Biochemist: The site on this serine acetyltransferase is largely oily helical surface, rich in phenylalanine and leucine. How does a binder get a specific grip with so few polar groups to guide it?

The target: MLRKIRSDWEFNSFSSFITLLIYRLEHFIFLKFKWSIRFFRFFFTLIKRLFGLQSQISYKAVIGERVRLPHKAFGVVISSKARIGNDVTIFHNVTIGVNESKINNEITIGDRCYLSTGAKVISCNLGEDVSVTPNAVVYFDCGPSCIVTMQGIKEND

The starting 92-residue minibinder: MSKDELFDIIESVVEFALKILAKHEENDLSFEEVLEAFKKYFNKKPDKYKKLIIYLLKKAKKGDKAAAGLLLIFKMLNPKGFKKYAEEFLNQ

Modelled complex:
Amino acid sequence: MLRKIRSDWEFNSFSSFITLLIYRLEHFIFLKFKWSIRFFRFFFTLIKRLFGLQSQISYKAVIGERVRLPHKAFGVVISSKARIGNDVTIFHNVTIGVNESKINNEITIGDRCYLSTGAKVISCNLGEDVSVTPNAVVYFDCGPSCIVTMQGIKEND
Amino acid sequence: MSKDELFDIIESVVEFALKILAKHEENDLSFEEVLEAFKKYFNKKPDKYKKLIIYLLKKAKKGDKAAAGLLLIFKMLNPKGFKKYAEEFLNQ
């Protein structure tokens, strides 16, 4: 845990570091202390409101080290089903979420992935070194070493 | 002040928080007991956190809301230390 917190400090601006620190503490309590997690989540929710943090990162998510959250992690949403590797960059307004109507709700993000602003990664698994371009929606497994672009509108003849 | 020196201070606070969590697991501490433990922690070595508080004051002056929120919490826990560091910051 402390190694990951140190990397959060080194790789992020202050607001993003605080966002990750709160997540890391919540995640640690979730894993190590079996009494009322609901009690601690209540206090962390109040603290997030006090700090004006505008991200929603589930305490059940697994996030590796050397993760970057540019632009103060504004509008970042990370599902409880997410497992995120090392050296991943997650820009503002990225959603890593589940489609509840799908049978497979697993979400994995391999090492060194780059999720550009507004990207949506929905109920799928990305290998390592995957780049998702701005506002692209990914709902299929991809990688390693691929670039997912925004899907266009089908043209009329 | 180097970024590493600031992190050493932050790490000390995180380690203390983890000790309190462990004590709570053993003894089911009340909110009041946790609050008093943090008050005692920040009052025991009042100058240790000066550099961190000055850093947060600079960030809050530039509009960082998380820094402002942390300063409010520290002010509640150690009002005398906060006043001293805030006066020093304004005189720089």

Structural biologist: Generally by matching shapes and satisfying the polar groups available. Every structure and outcome here is computed, and no affinity is measured.

Biochemist: The first step is K3L+L21D+A22V, in helix 1. Binder K3 lies against target W9 and hydrogen-bonds with it, L21 meets target I29, F33 and F40, and A22 grazes F33.

Structural biologist: Predicted affinity falls sharply, with no reliable placement of the binder. Aspartate among oily groups is probably costly, and leucine lacks lysine's hydrogen-bonding tip, but the effects can't be separated.

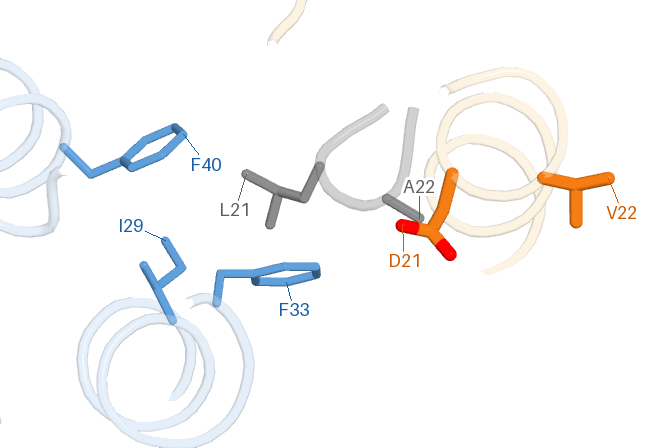
L21D+A22V overlaid on the earlier pose near target I29, F33 and F40, with old side chains gray, new ones orange and target residues blue. Here and below, any dashes link polar atoms that lie close in one sampled model; the description keeps to bonds found in a majority of the models.

Biochemist: What about F7V+V14A+A66V? F7 covers target I5, R6 and W9, and V14 skims target L2, I5, L21 and L25. In helix 4, A66 touches target I18 and F51, sharing a backbone hydrogen bond with F51.

Structural biologist: It is a far poorer predicted binder, of uncertain placement. Shrinking two side chains may leave gaps, while valine may crowd the backbone contact.

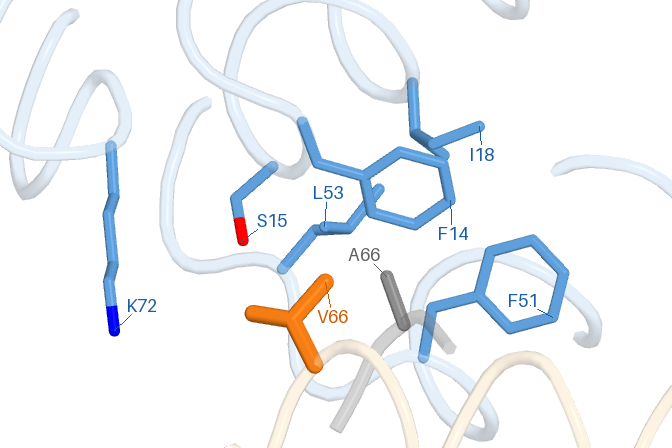
A66V overlaid on the earlier pose near target F14, I18 and F51.

Biochemist: And L6F alone? That helix 1 leucine rests against target W9.

Structural biologist: Computed binding goes down steeply, and no dependable pose emerges. I infer that a rigid ring fits poorly beside the tryptophan, although it is still hydrophobic.

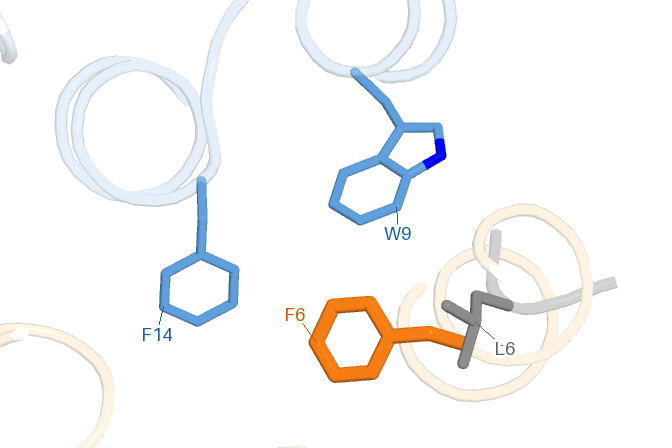
L6F beside target W9 and F14.

Biochemist: Next is Y55F+A66T+L70A. Y55, in helix 3, touches target W9 and F14. A66 and L70 both meet target I18 and F51, and L70 also reaches F14.

Structural biologist: Predicted affinity is about unchanged, so the start remains the running best. F55 keeps both partners. T66 adds target F14 and S15, hydrogen-bonding to S15 and the F51 backbone. A70 retains only F51, and binder D64 loses F14 and S15. Gains and losses may cancel.

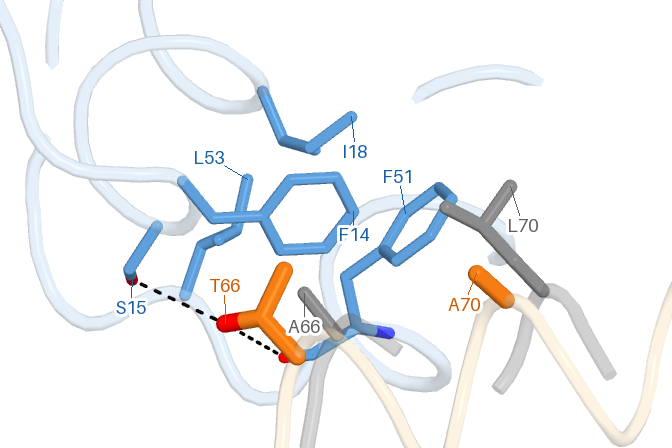
A66T+L70A near target F14, S15, I18 and F51.

Biochemist: How about K3R+L6K+A66E? K3 and L6 sit against target W9, and A66 against I18 and F51.

Structural biologist: It is predicted to bind much worse, without a trustworthy pose. Two new charges face nonpolar surfaces, which probably can't repay the cost of stripping away their water.

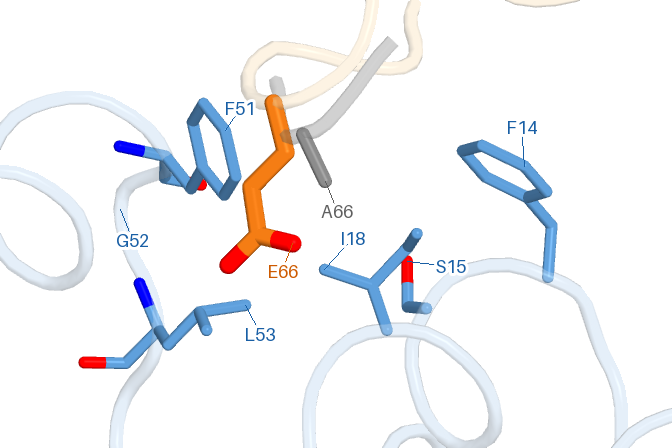
A66E overlaid on the earlier pose near target F14, I18 and F51.

Biochemist: Then K3E+E11V+L72Q? K3 holds target W9, E11 forms a salt bridge with target R6, and L72, in helix 4, brushes target L50.

Structural biologist: Predicted affinity falls a long way. The binder sits differently: V11 meets W9, while E3 and Q72 have no consistent partner. Losing the polar links may remove what orients helix 1.

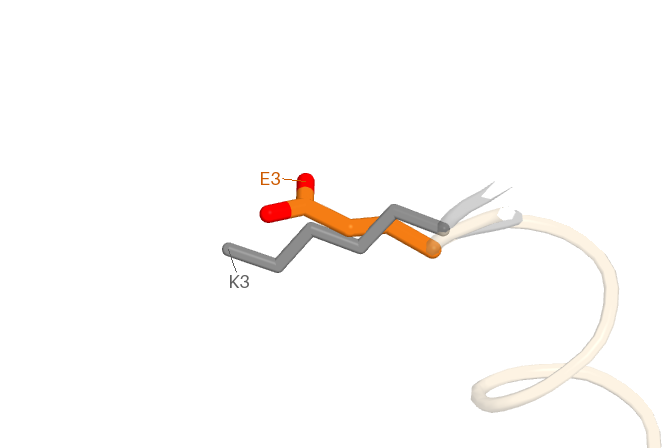
K3E, with the old binder overlaid on the new pose and no target residue near enough to draw.

Biochemist: What does L18R do? This helix 1 leucine contacts target M1 and F28.

Structural biologist: It makes a much poorer predicted binder, with no clear docking position. Methionine and phenylalanine offer arginine no countercharge, so this spot likely needs a nonpolar side chain.

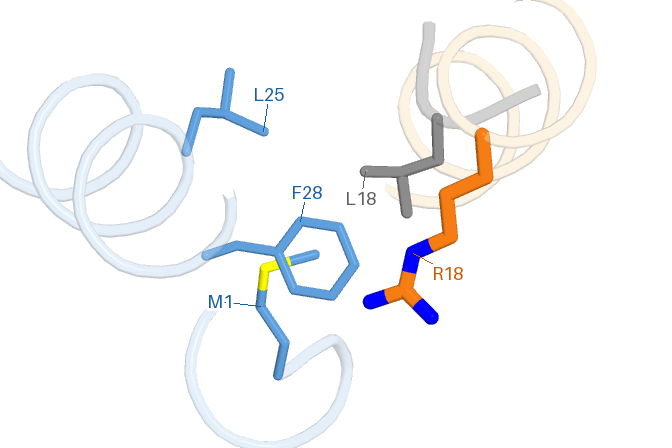
L18R overlaid on the earlier pose near target M1, L25 and F28.

Biochemist: And K3R by itself, replacing the lysine on target W9?

Structural biologist: Computed binding goes down greatly. R3 still touches W9 and bonds to the backbones of target W9 and N12, but its own backbone hydrogen bond disappears. Elsewhere, target F14 trades binder D64 for K59 and A66, and A66 stops nestling against F51. Arginine may shift the seating, though these contacts hardly explain so large a drop.

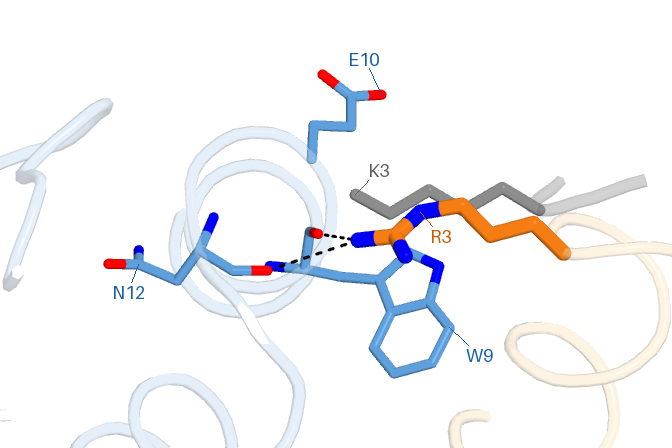
K3R near target W9, E10 and N12.

Biochemist: What about L72Y, where leucine only brushes target L50?

Structural biologist: Predicted affinity rises, and this becomes the running best. Y72 has no persistent target contact in this model, so the contacts don't explain the gain.

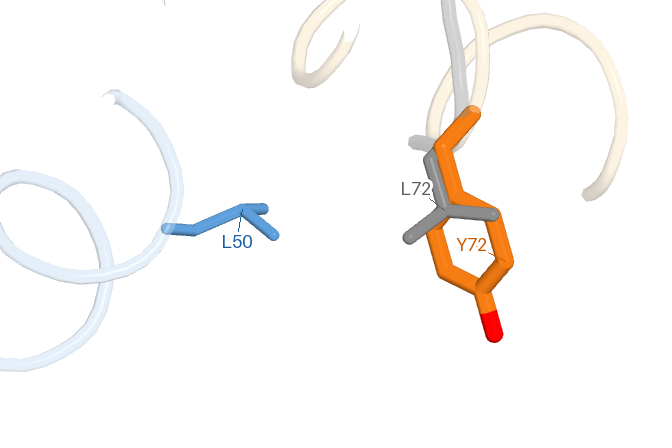
L72Y near target L50.

Biochemist: With Y72 carried forward, consider F7L+I10L+L70Y. F7 covers target I5, R6 and W9, I10 meets W9 and F17, and L70 meets F14, I18 and F51.

Structural biologist: That is predicted to bind far worse, and its placement is unresolved. The leucines may match the surface around W9 less well, or tyrosine may crowd its oily neighbors.

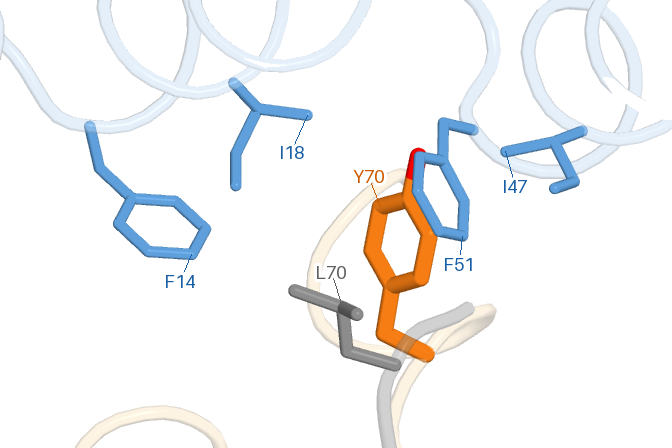
L70Y overlaid on the earlier pose near target F14, I18, I47 and F51.

Biochemist: And K3R+L18Q+L21A? On the target, K3 engages W9 and the E10 backbone, L18 touches M1 and F28, and binder L21 touches I29, F33 and F40.

Structural biologist: Predicted affinity falls heavily, leaving no credible pose. K3R is already damaging alone, and glutamine probably suits the oily patch poorly. L21A can't be judged in this company.

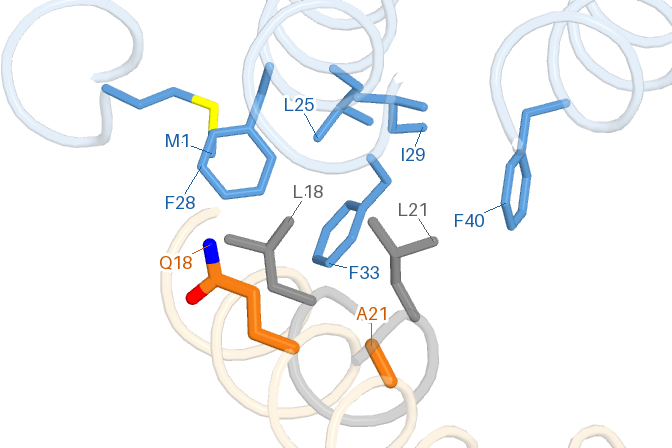
L18Q+L21A overlaid on the earlier pose near target M1, F28, I29, F33 and F40.

Biochemist: How does D8V+V14M+L18V fare? In helix 1, D8 pairs with target R6, V14 skims target L2, I5 and L21, and L18 meets M1 and F28.

Structural biologist: It is a far poorer predicted binder, with no settled arrangement. A lost salt bridge, crowding by methionine and valine's shorter reach at position 18 are all plausible causes.

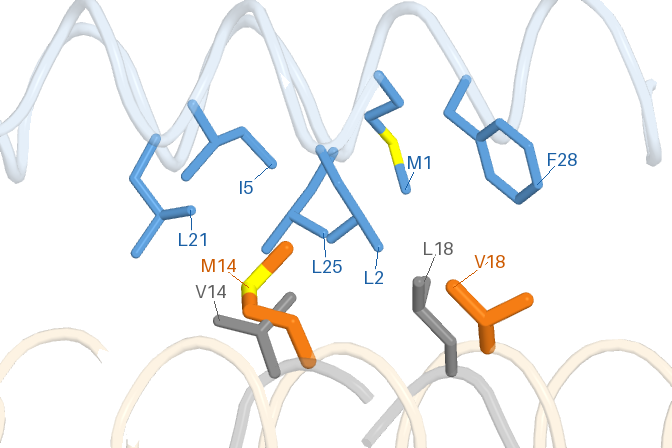
V14M+L18V near target M1, L2, I5, L21 and F28.

Biochemist: Take K3F+K65T+L70M. K3 bonds to target W9 and E10. In helix 4, K65 lies against target G52, and L70 against F14, I18 and F51.

Structural biologist: Computed binding goes down sharply, and the pose is uncertain. Phenylalanine can't make lysine's side-chain hydrogen bonds, which may matter, though either other replacement could contribute.

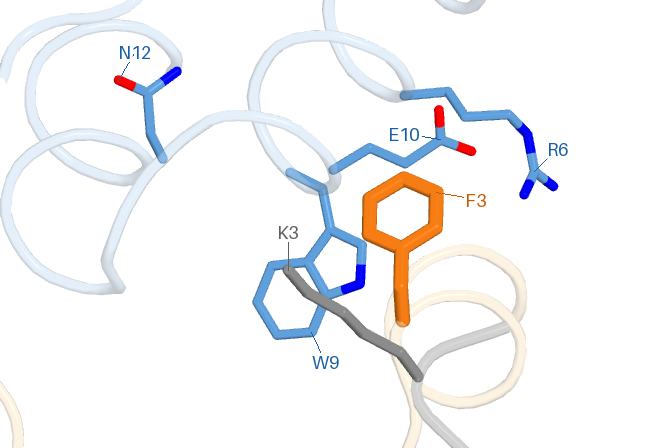
K3F overlaid on the earlier pose near target R6, W9, E10 and N12.

Biochemist: What of L21Y+Y55F+I73V? Binder L21 meets target I29, F33 and F40, Y55 meets W9 and F14, and I73, in helix 4, meets L50 and F51.

Structural biologist: It is predicted to bind much worse. Y21 and F55 keep those partners, but V73 only grazes L50 and loses F51, and binder A66 loses its packing against F51 too. I suspect loosening around that ring, though I73V isn't isolated.

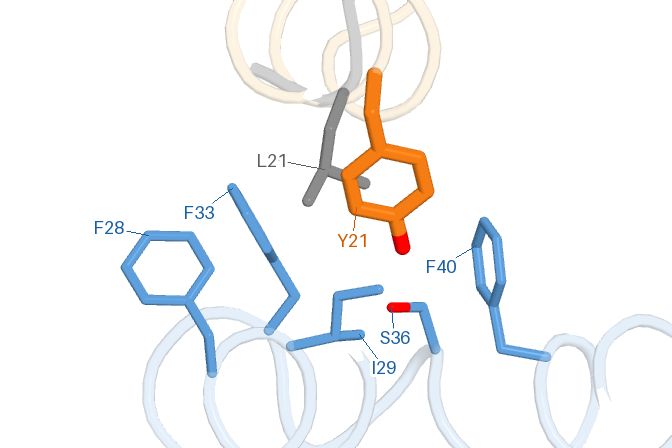
L21Y near target I29, F33 and F40.

Biochemist: Now L21A+F31Y+D64N. Binder L21 has those same partners, and F31, in helix 2, has no regular one. D64, in a loop, touches target F14 and hydrogen-bonds to S15.

Structural biologist: This is a better predicted binder, and all three replacements join the running best. Y31 lies against target F39 and F42 and hydrogen-bonds to the F39 backbone. A21 keeps leucine's partners, while N64 keeps only the S15 bond. Binder A22 gains target F33 and H24 gains S36 and F39, although E15 loses target L2. Perhaps alanine allows a closer approach while the tyrosine hydroxyl adds an anchor, but no single replacement can be credited.

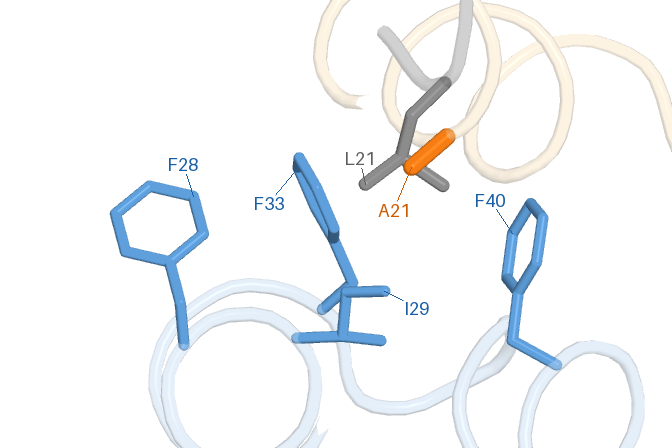
L21A near target F28, I29, F33 and F40.

Biochemist: From there, K3R+L18Q+A66T? K3 holds target W9, L18 now touches M1, L25 and F28, and A66 adjoins I18 and F51.

Structural biologist: Predicted affinity falls steeply, with no reliable pose. A66T appears in an earlier neutral step, whereas K3R and L18Q accompany only large losses, making them likelier causes.

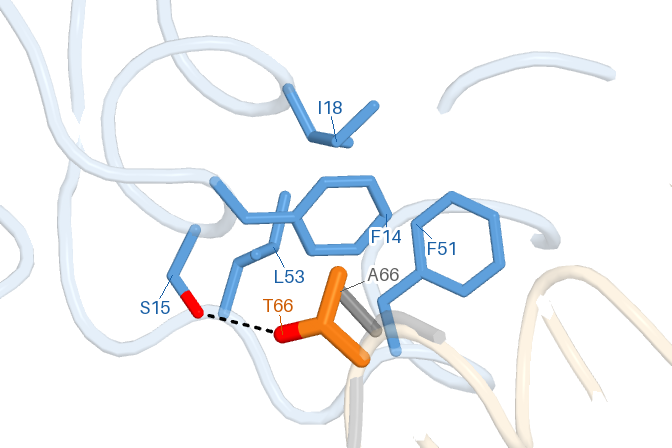
A66T near target F14, S15, I18 and F51.

Biochemist: Which design comes out best overall?

Structural biologist: The one carrying L21A+F31Y+D64N+L72Y. It is predicted to bind better than the start, with a confidently modelled interface in which Y72 does touch target L50.

Its sequence: MSKDELFDIIESVVEFALKIAAKHEENDLSYEEVLEAFKKYFNKKPDKYKKLIIYLLKKAKKGNKAAAGLLYIFKMLNPKGFKKYAEEFLNQ

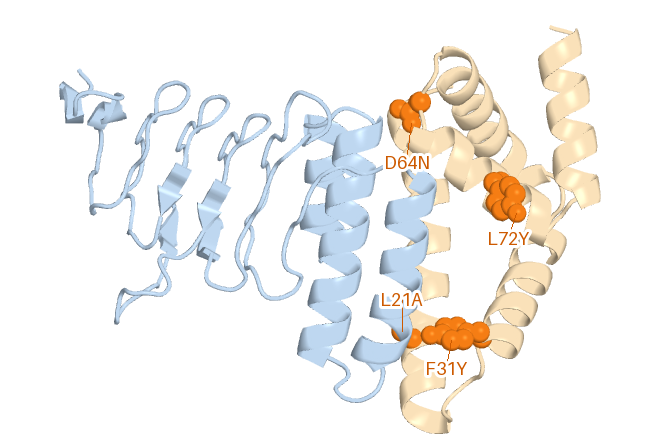
The whole final complex, with the target pale blue, the binder pale orange and side chains that differ from the start as orange spheres.

Biochemist: So what does this target want from a binder?

Structural biologist: The predictions favor closely fitted nonpolar side chains, with hydrogen bonds at the edges. Around target W9, that means binder K3, whose carbon chain can pack while its amine bonds, together with L6, F7 and I10. Target M1, L25 and F28 suit leucine at binder position 18. Target F14, I18, L50 and F51 are covered by the binder's aromatic Y55 and Y72, small A66, and aliphatic L70 and I73.

Toward target F33 and F39, the predictions favor small A21 and hydrogen-bonding Y31, in combination with N64 over at target S15. Binder H24 and E25 add hydrogen bonds around target S36.

They disfavor replacing K3, putting a phenyl ring at position 6, or adding charge against oily patches, and probably shortening I73. Even conservative replacements can cost a great deal of predicted affinity here.